Substitutions in a minibinder against an HS6-type ribosomal protein

The binder covers a surface formed by two helical stretches and their adjoining loops on the ribosomal protein HS6-type (S12/L30/L7a) from Thermotogales. Every structure and binding outcome here is computed rather than measured.

Target sequence: MDEQKINKILTYMGFAARANKIAFGKDMLKEYLSDKRLRKKVLIVAKDAGERVKKDLKIRCEINNVPYIEIADKKTLAKAVGKINLSAVGILDENLAEAIIKLVHAE

Starting minibinder, 91 residues: SSSKGVEVTIARGKDVMMMIKAKGVKDEEGEELARRMRRLAKEAGVDVKMIVWARGSVYVLIINVKDYEKVNRLIEKFIEETERVVAEVAN

A model of the two together, with the target as the first chain:
Amino acid sequence: MDEQKINKILTYMGFAARANKIAFGKDMLKEYLSDKRLRKKVLIVAKDAGERVKKDLKIRCEINNVPYIEIADKKTLAKAVGKINLSAVGILDENLAEAIIKLVHAE
Amino acid sequence: SSSKGVEVTIARGKDVMMMIKAKGVKDEEGEELARRMRRLAKEAGVDVKMIVWARGSVYVLIINVKDYEKVNRLIEKFIEETERVVAEVAN
């Protein structure tokens, strides 16, 4: 994935964060990933997140049919959404989640 | 840009990402403002992907803009509506 795509995803994440449309933390992410009322979801995970955390999140994404995307690092993700510690972020806005998924799959 | 209690932050490109801060506007009034903006977008024939009231601001996302003149006119209406609501609550 090229640098321009990564930067655009980070910008969308920051916008979602300001609009109170992100899920983060163990309990909220678990609820988010299994929420069938949300038709479009995406999970964004830091590349340097712990391997146990990544394994658990991959399994949850697979079970719930949620796209799993690894980009950047924990520091970069945290800065993009205005947080201190952040291994993974879910996008609560369905249209923005769809935009991110499409961006990942674009040439 | 800002005007008496309205502050607009906007990024223009293939997408338009916009935040309109509405000083003094409470959540009920802000949610109604967002609903009116959704109606304005529908009437203008602009597919606005996100219009959300949060933390004293309206957040607007338009993806893959084709007609910038139409979108710019819609944005002007969004700002005017926000200014009207802010002025109303200030008095």
């Amino acid at each position: 994935m090229d640098e321009q795509k990564i930067n655009k995803i980070l910008t969308y994440m920051g916008f979602a964060a300001r609009a109170n449309k992100i899920a983060f933390g163990k309990d909220m992410l678990k609820e988010y990933l299994s929420d069938k009322r949300l038709r479009k979801k995406v999970l964004i995970v830091a590349k340097d997140a712990g391997e146990r955390v990544k394994k658990d999140l991959k399994i949850r994404c697979e079970i719930n049919n949620v796209p799993y995307i690894e980009i950047a690092d924990k520091k970069t993700l945290a800065k993009a959404v205005g947080k201190i510690n952040l291994s993974a972020v879910g996008i609560l806005d369905e249209n923005l989640a769809e935009a991110i998924i499409k961006l990942v799959h674009a040439e | 840009s800002s005007s008496k209690g309205v502050e607009v932050t906007i990024a223009r490109g293939k997408d338009v990402m916009m935040m309109i801060k509405a000083k003094g506007v409470k959540d009920e009034e802000g949610e109604e403002l967002a609903r009116r903006m959704r109606r304005l977008a529908k009437e203008a024939g602009v597919d606005v992907k996100m219009i959300v009231w949060a933390r004293g601001s309206v957040y607007v996302l338009i993806i893959n803009v084709k007609d910038y003149e139409k979108v710019n006119r819609l944005i002007e209406k969004f700002i005017e509506e926000t200014e009207r609501v802010v002025a109303e609550v200030a008095n």

One target helix presents Tyr12, Phe15, Arg18 and Ala19, followed by Asn20 and Lys21 in a loop. The other presents Asn95, with Asp93 in the loop before it.

In the starting model, binder Asp15 forms a salt bridge with target Lys8 and a hydrogen bond with target Tyr12. Binder Met17 lies against target Thr11, Tyr12 and Phe15. Binder Tyr59 covers target Phe15, Arg18 and Ala19 and hydrogen-bonds to the Arg18 backbone. Along the binder's fourth strand, Lys49 makes a backbone hydrogen bond with target Asn95, Met50 meets target Phe15 and Asp93, Val52 meets target Lys21, and Ala54 meets target Ala19. Binder Arg55 hydrogen-bonds to target Asn20.

All substitutions are in the binder. Each mutant is built on and compared with the working design, the best one so far.

The first mutant combines p.Arg12Tyr in the second strand with p.Arg39Glu in the first helix. Neither arginine has a steady target contact. The predicted effect on target engagement is a reduction, and the pair is dropped. The mutant cannot be placed reliably on the target, so contacts offer no explanation.

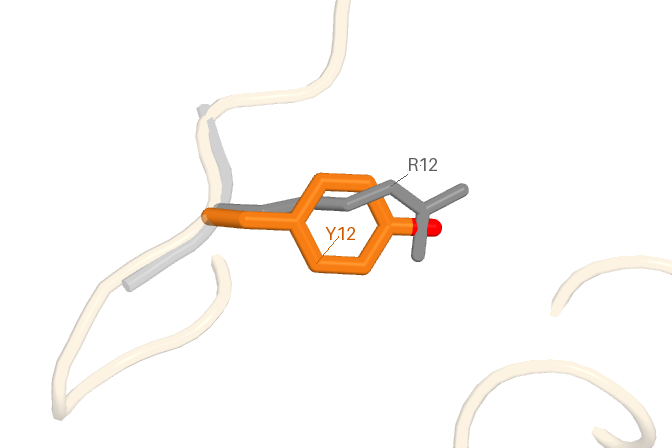
Close-up of p.Arg12Tyr overlaid on the earlier pose, with the old side chain gray and the new one orange; target residues, blue in these close-ups, are too distant to appear here. Here and below, any dashes link polar atoms that lie close in one sampled model; the discussion ignores those that don't recur across predictions.

Next, p.Ala54Trp replaces the methyl group resting on target Ala19 with a large double ring. With it applied, binding is predicted to weaken, and alanine stays. No dependable pose emerges. The ring may be too bulky for the space beside the target helix.

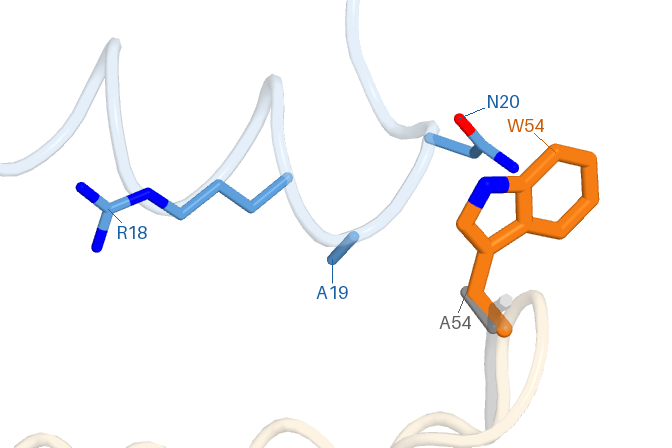
p.Ala54Trp overlaid on the earlier pose, with target Arg18, Ala19 and Asn20.

The substitution p.Ala54Phe puts a single ring at the same contact with target Ala19. Scoring suggests far poorer predicted binding, so it is discarded. The placement is again uncertain. Crowding is plausible, although size alone cannot explain why phenylalanine fares worse than the larger tryptophan.

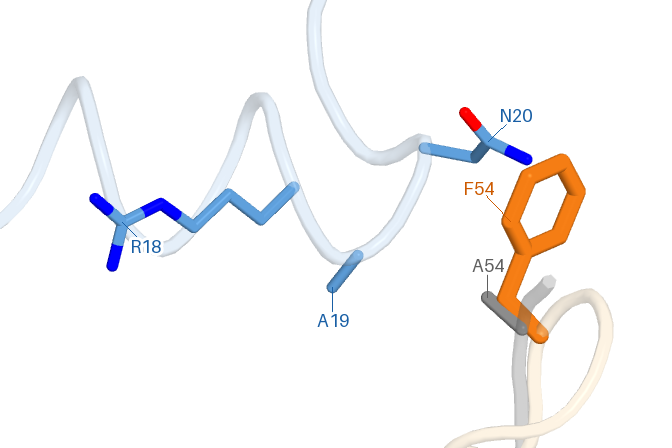
p.Ala54Phe overlaid on the earlier pose, with target Arg18, Ala19 and Asn20.

In the loop before the fourth strand, p.Val48Gly removes a side chain with no steady target contact. Modelled engagement improves, and this becomes the working design. Glycine makes no steady contact either, but the pose shifts: binder Asp15 now lies against target Tyr12, and binder Leu61 reaches target Phe15. Glycine's backbone freedom may let the neighboring strands settle more favorably.

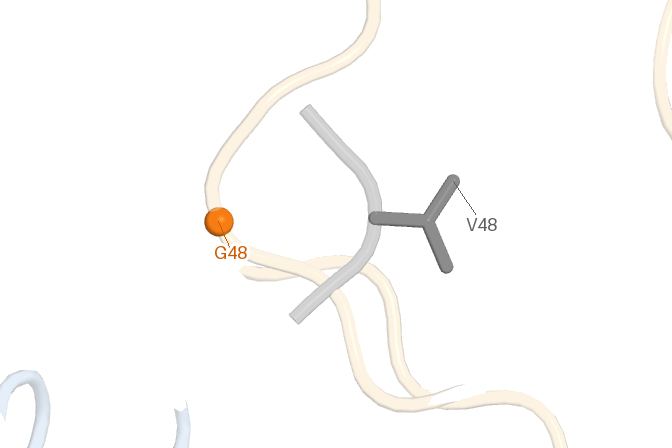
p.Val48Gly with the old binder overlaid on the new pose and no target residue near enough to draw.

On the Gly48 background, p.Ala54Trp again replaces the alanine touching target Ala19. With this change, binding is expected to fall sharply, and the working design stands. The complex has no trustworthy pose, so the shift apparently does not make room for the ring.

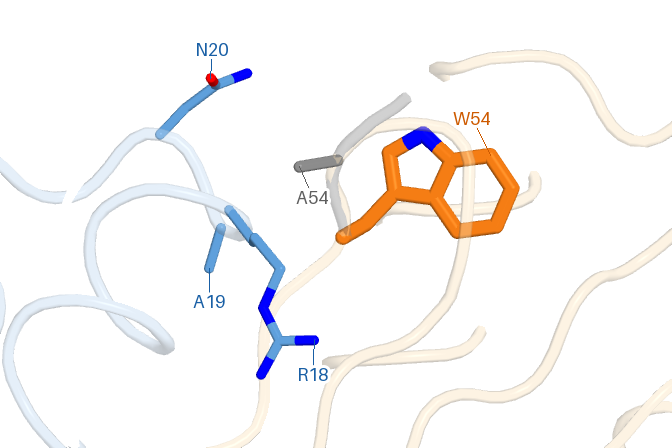
p.Ala54Trp in the Gly48 binder, overlaid on the earlier pose beside target Arg18, Ala19 and Asn20.

The substitution p.Ile63Met changes a loop residue that leans on target Tyr12. Scoring points to better predicted binding, and it is carried forward. Methionine keeps that contact and adds target Ala99. Its longer, unbranched chain probably helps it span the two target helices.

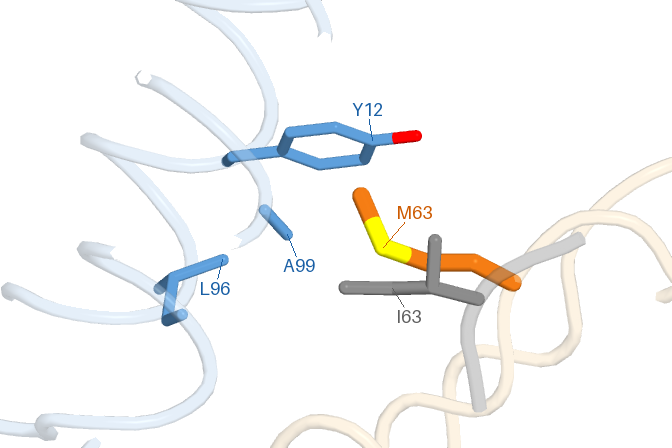
p.Ile63Met with target Tyr12, Leu96 and Ala99.

In the fifth strand, p.Leu61Phe replaces a leucine touching target Tyr12 and Phe15. Computed engagement is stronger, and phenylalanine joins the working design. The ring contacts target Tyr12, Asn95, Leu96 and Ala99. Binder Met63 trades target Tyr12 for Glu98, binder Met17 loses target Thr11, and binder Val52 eases off target Lys21. Filling the space between the helices with a broad hydrophobic ring seems to outweigh these losses.

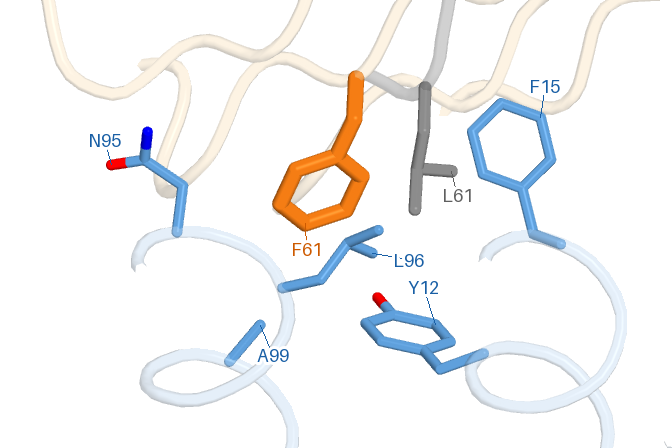
p.Leu61Phe with target Tyr12, Phe15, Asn95, Leu96 and Ala99.

The next mutant pairs p.Val52Ser with p.Ala54Trp. The valine now only grazes target Ala19 and Lys21, while the alanine still sits on Ala19. With both applied, predicted binding is roughly maintained, and the pair is not adopted. Tryptophan lies against target Ala19 and Asn20, serine brushes target Lys21, and binder Met50 gains contact with that lysine. The smaller serine may give the strand enough room to accommodate the ring.

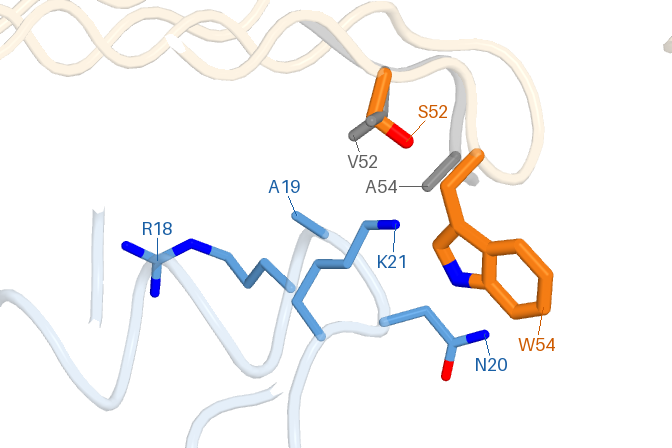
p.Val52Ser and p.Ala54Trp with target Arg18, Ala19, Asn20 and Lys21.

Another mutant pairs p.Met19Gln with p.Ala54Trp. The methionine, in the third strand, has no steady target contact, and the alanine touches target Ala19. Scoring suggests much poorer predicted binding, and the pair is dropped. Glutamine skims target Arg18, and the new tryptophan finds no steady partner. Binder Lys49 loses its hydrogen bond to target Asn95, and binder Met50 leaves target Phe15 and Asp93. Instead, binder Ile51 meets target Asn95, and binder Trp53 meets target Phe15 and Ala19. The fourth strand appears to have slipped along the surface.

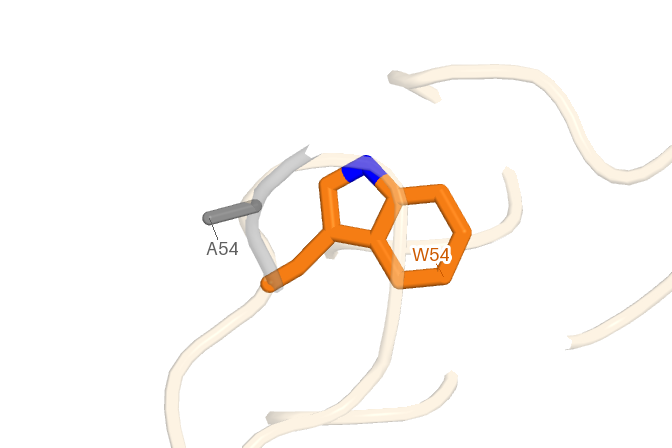
p.Ala54Trp with the old binder overlaid on the new pose and no target residue near enough to draw.

Now p.Ala54Trp is made alone on the same working design, at the contact with target Ala19. The modelled effect is a large drop in engagement, so alanine remains. The new tryptophan again lacks a steady contact, and binder Lys49 and Met50 suffer the same losses. Binder Ile51 meets target Asn95, while binder Trp53 meets target Ala19 and Lys21. Tryptophan alone thus suffices for the disruption, and the earlier pairing indicates that binder Ser52 offsets it.

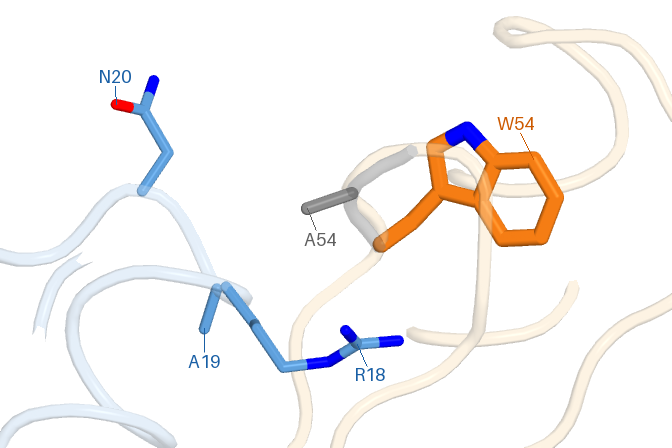
p.Ala54Trp with target Arg18, Ala19 and Asn20.

The following mutant combines p.Met19Gln and p.Val52Ser. The methionine has no steady target contact, and the valine lightly touches target Ala19 and Lys21. With both applied, binding is predicted to strengthen, and both are carried forward. Glutamine makes no steady contact, serine keeps the same light ones, and binder Met50 loses target Phe15. These contacts do not explain the gain, and neither substitution can be credited alone.

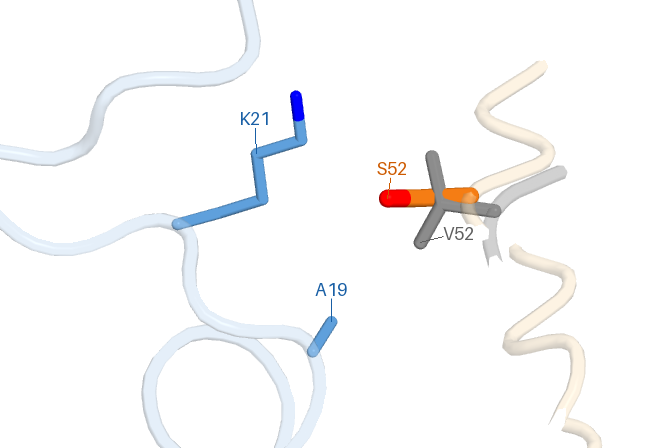
p.Val52Ser with target Ala19 and Lys21.

Next come p.Asp15Tyr and p.Ala54Val together. The loop aspartate lies against target Tyr12 and hydrogen-bonds to it, and the alanine contacts target Ala19. Scoring indicates poorer predicted binding, and neither is kept. Tyrosine touches target Tyr12 and Ala99 without the hydrogen bond, while valine retains target Ala19. Binder Phe61 loses target Tyr12, and binder Arg55 loses the hydrogen bond it now makes to the target Arg18 backbone. The missing bonds may account for the decline, but either substitution could be responsible.

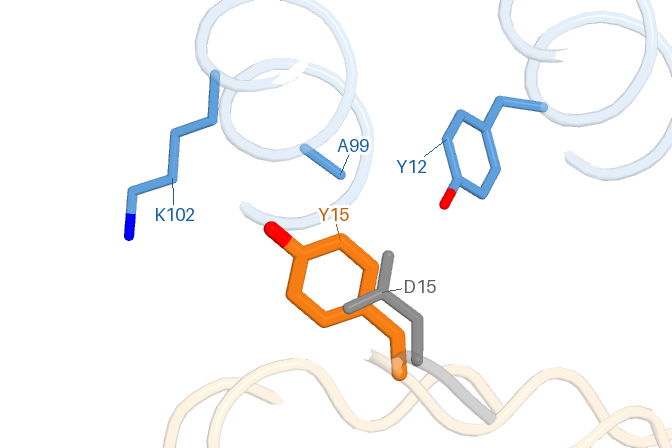
p.Asp15Tyr with target Tyr12, Ala99 and Lys102.

The substitution p.Asp15Ile puts a branched hydrocarbon in place of the aspartate bonded to target Tyr12. Computed engagement is reduced, and aspartate stays. Isoleucine touches the tyrosine, but its side chain cannot hydrogen-bond. Binder Met50 regains target Phe15 and binder Met63 reaches target Lys102, which seemingly does not repay the lost polar interaction.

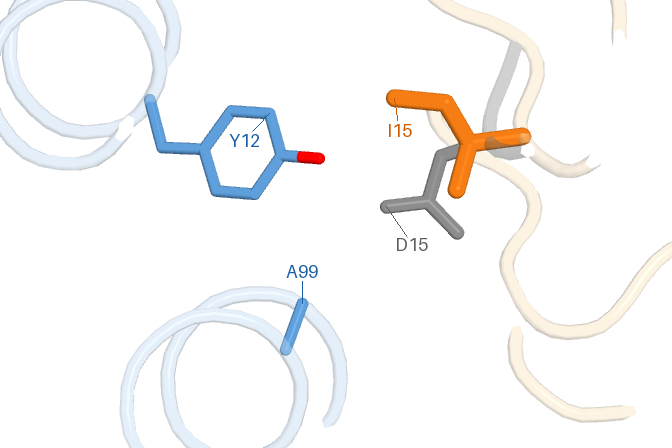
p.Asp15Ile with target Tyr12 and Ala99.

In the fifth strand, p.Phe61Ala removes the ring contacting target Tyr12, Asn95, Leu96 and Ala99. With it applied, expected binding is greatly reduced, and phenylalanine is retained. Alanine touches only target Phe15, which binder Met50 also regains. Binder Met63 moves from target Glu98 and Ala99 to Tyr12 and Leu96, as if partly filling the vacancy. This supports the ring's role as an anchor between the helices.

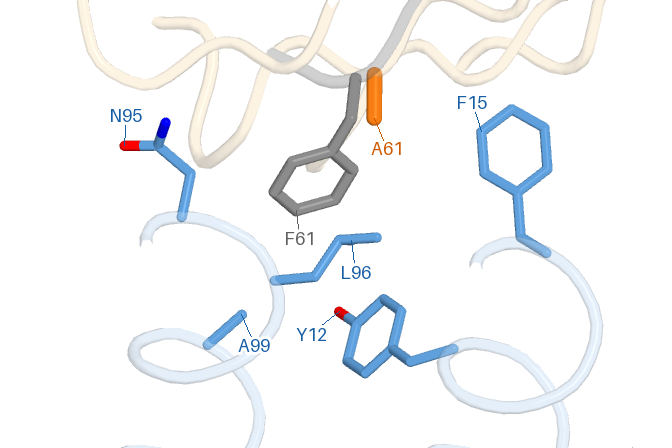
p.Phe61Ala with target Tyr12, Phe15, Asn95, Leu96 and Ala99.

In the fourth strand, p.Met50Trp enlarges a residue nestled among target Ala19, Lys21 and Asp93. Scoring suggests far weaker predicted binding, so methionine stays. No reliable pose is found. A flexible chain can probably follow the contours of these target loops where a rigid, wide ring cannot.

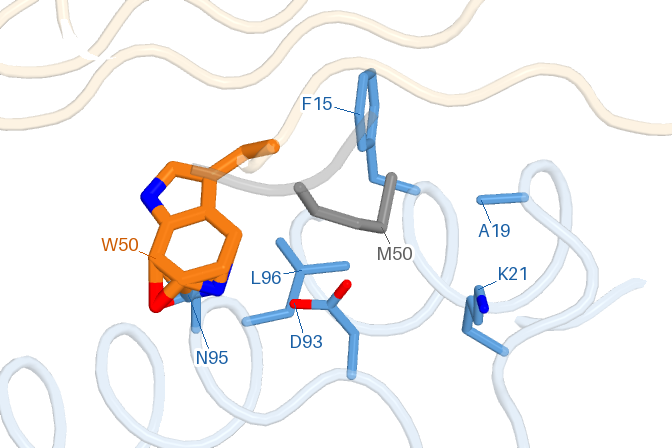
p.Met50Trp with target Phe15, Ala19, Lys21, Asp93, Asn95 and Leu96.

In the third strand, p.Met17Ile changes the residue lying across target Tyr12 and Phe15. Modelled engagement declines, and the substitution is dropped. Isoleucine touches both rings and binder Met50 regains target Phe15, but binder Asp15 no longer sits snugly against target Tyr12. Branching near the backbone may disturb the local fit.

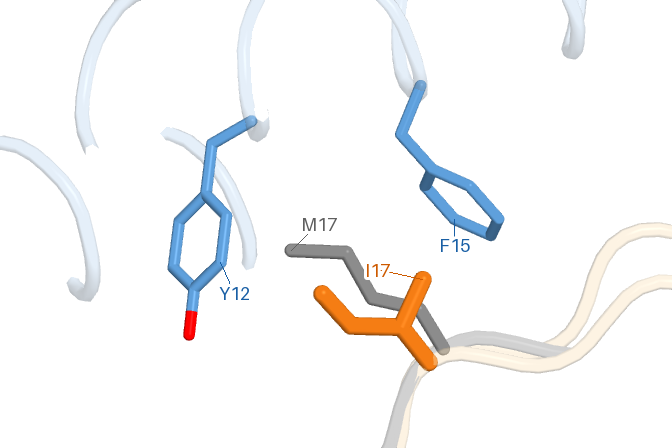
p.Met17Ile with target Tyr12 and Phe15.

Two loop substitutions, p.Asp15Asn and p.Arg55Pro, are made together. The aspartate touches and hydrogen-bonds to target Tyr12, and the arginine hydrogen-bonds to the target Arg18 backbone. With both applied, binding is predicted to weaken, and neither is adopted. Asparagine keeps the hydrogen bond but loses the close packing. Proline, which cannot donate a hydrogen bond, merely grazes target Asn20. Either loss could underlie the result.

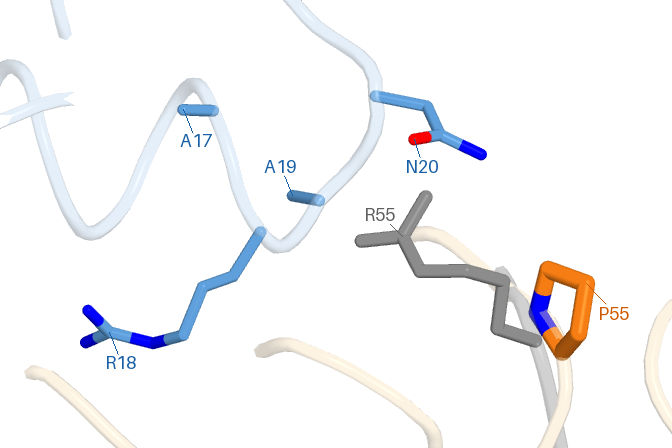
p.Arg55Pro with target Ala17, Arg18, Ala19 and Asn20.

The best design overall carries p.Met19Gln, p.Val48Gly, p.Val52Ser, p.Leu61Phe and p.Ile63Met. Its predicted binding is far better than that of the starting design, and its interface is modelled with confidence.

Final sequence: SSSKGVEVTIARGKDVMMQIKAKGVKDEEGEELARRMRRLAKEAGVDGKMISWARGSVYVFIMNVKDYEKVNRLIEKFIEETERVVAEVAN

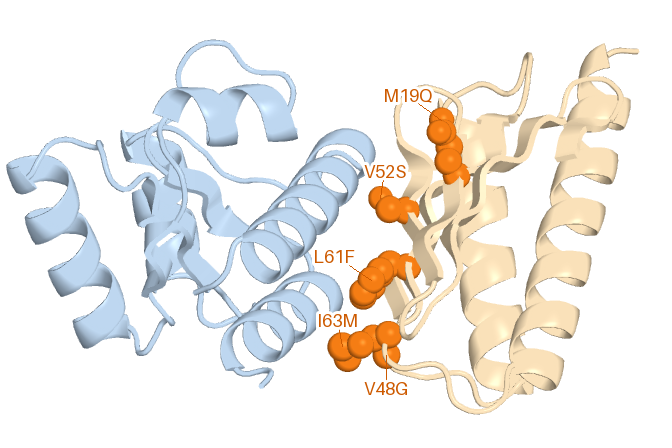
The whole final complex, with the target pale blue, the binder pale orange and side chains that differ from the start as orange spheres.

Against this target, the predictions favor hydrophobic side chains that cover both helices. They prefer phenylalanine to leucine or alanine at binder position 61, among target Tyr12, Asn95, Leu96 and Ala99. Around it they favor flexible methionines: binder Met17 on target Tyr12 and Phe15, binder Met50 among target Ala19, Lys21 and Asp93, and binder Met63 on target Glu98 and Ala99. Binder Tyr59 covers target Phe15, Arg18 and Ala19, though no alternative is tested.

The favored model also keeps hydrogen bonds from binder Asp15 to target Tyr12 and from binder Arg55 to the target Arg18 backbone, plus the backbone bond between binder Lys49 and target Asn95. Binder Gly48, and Gln19 with Ser52 as a pair, are favored despite little direct contact. Alanine remains the preferred residue at binder position 54, where an aromatic ring is tolerated only alongside Ser52 and brings no gain. The predictions also argue against tryptophan at binder position 50 and isoleucine at binder positions 15 and 17.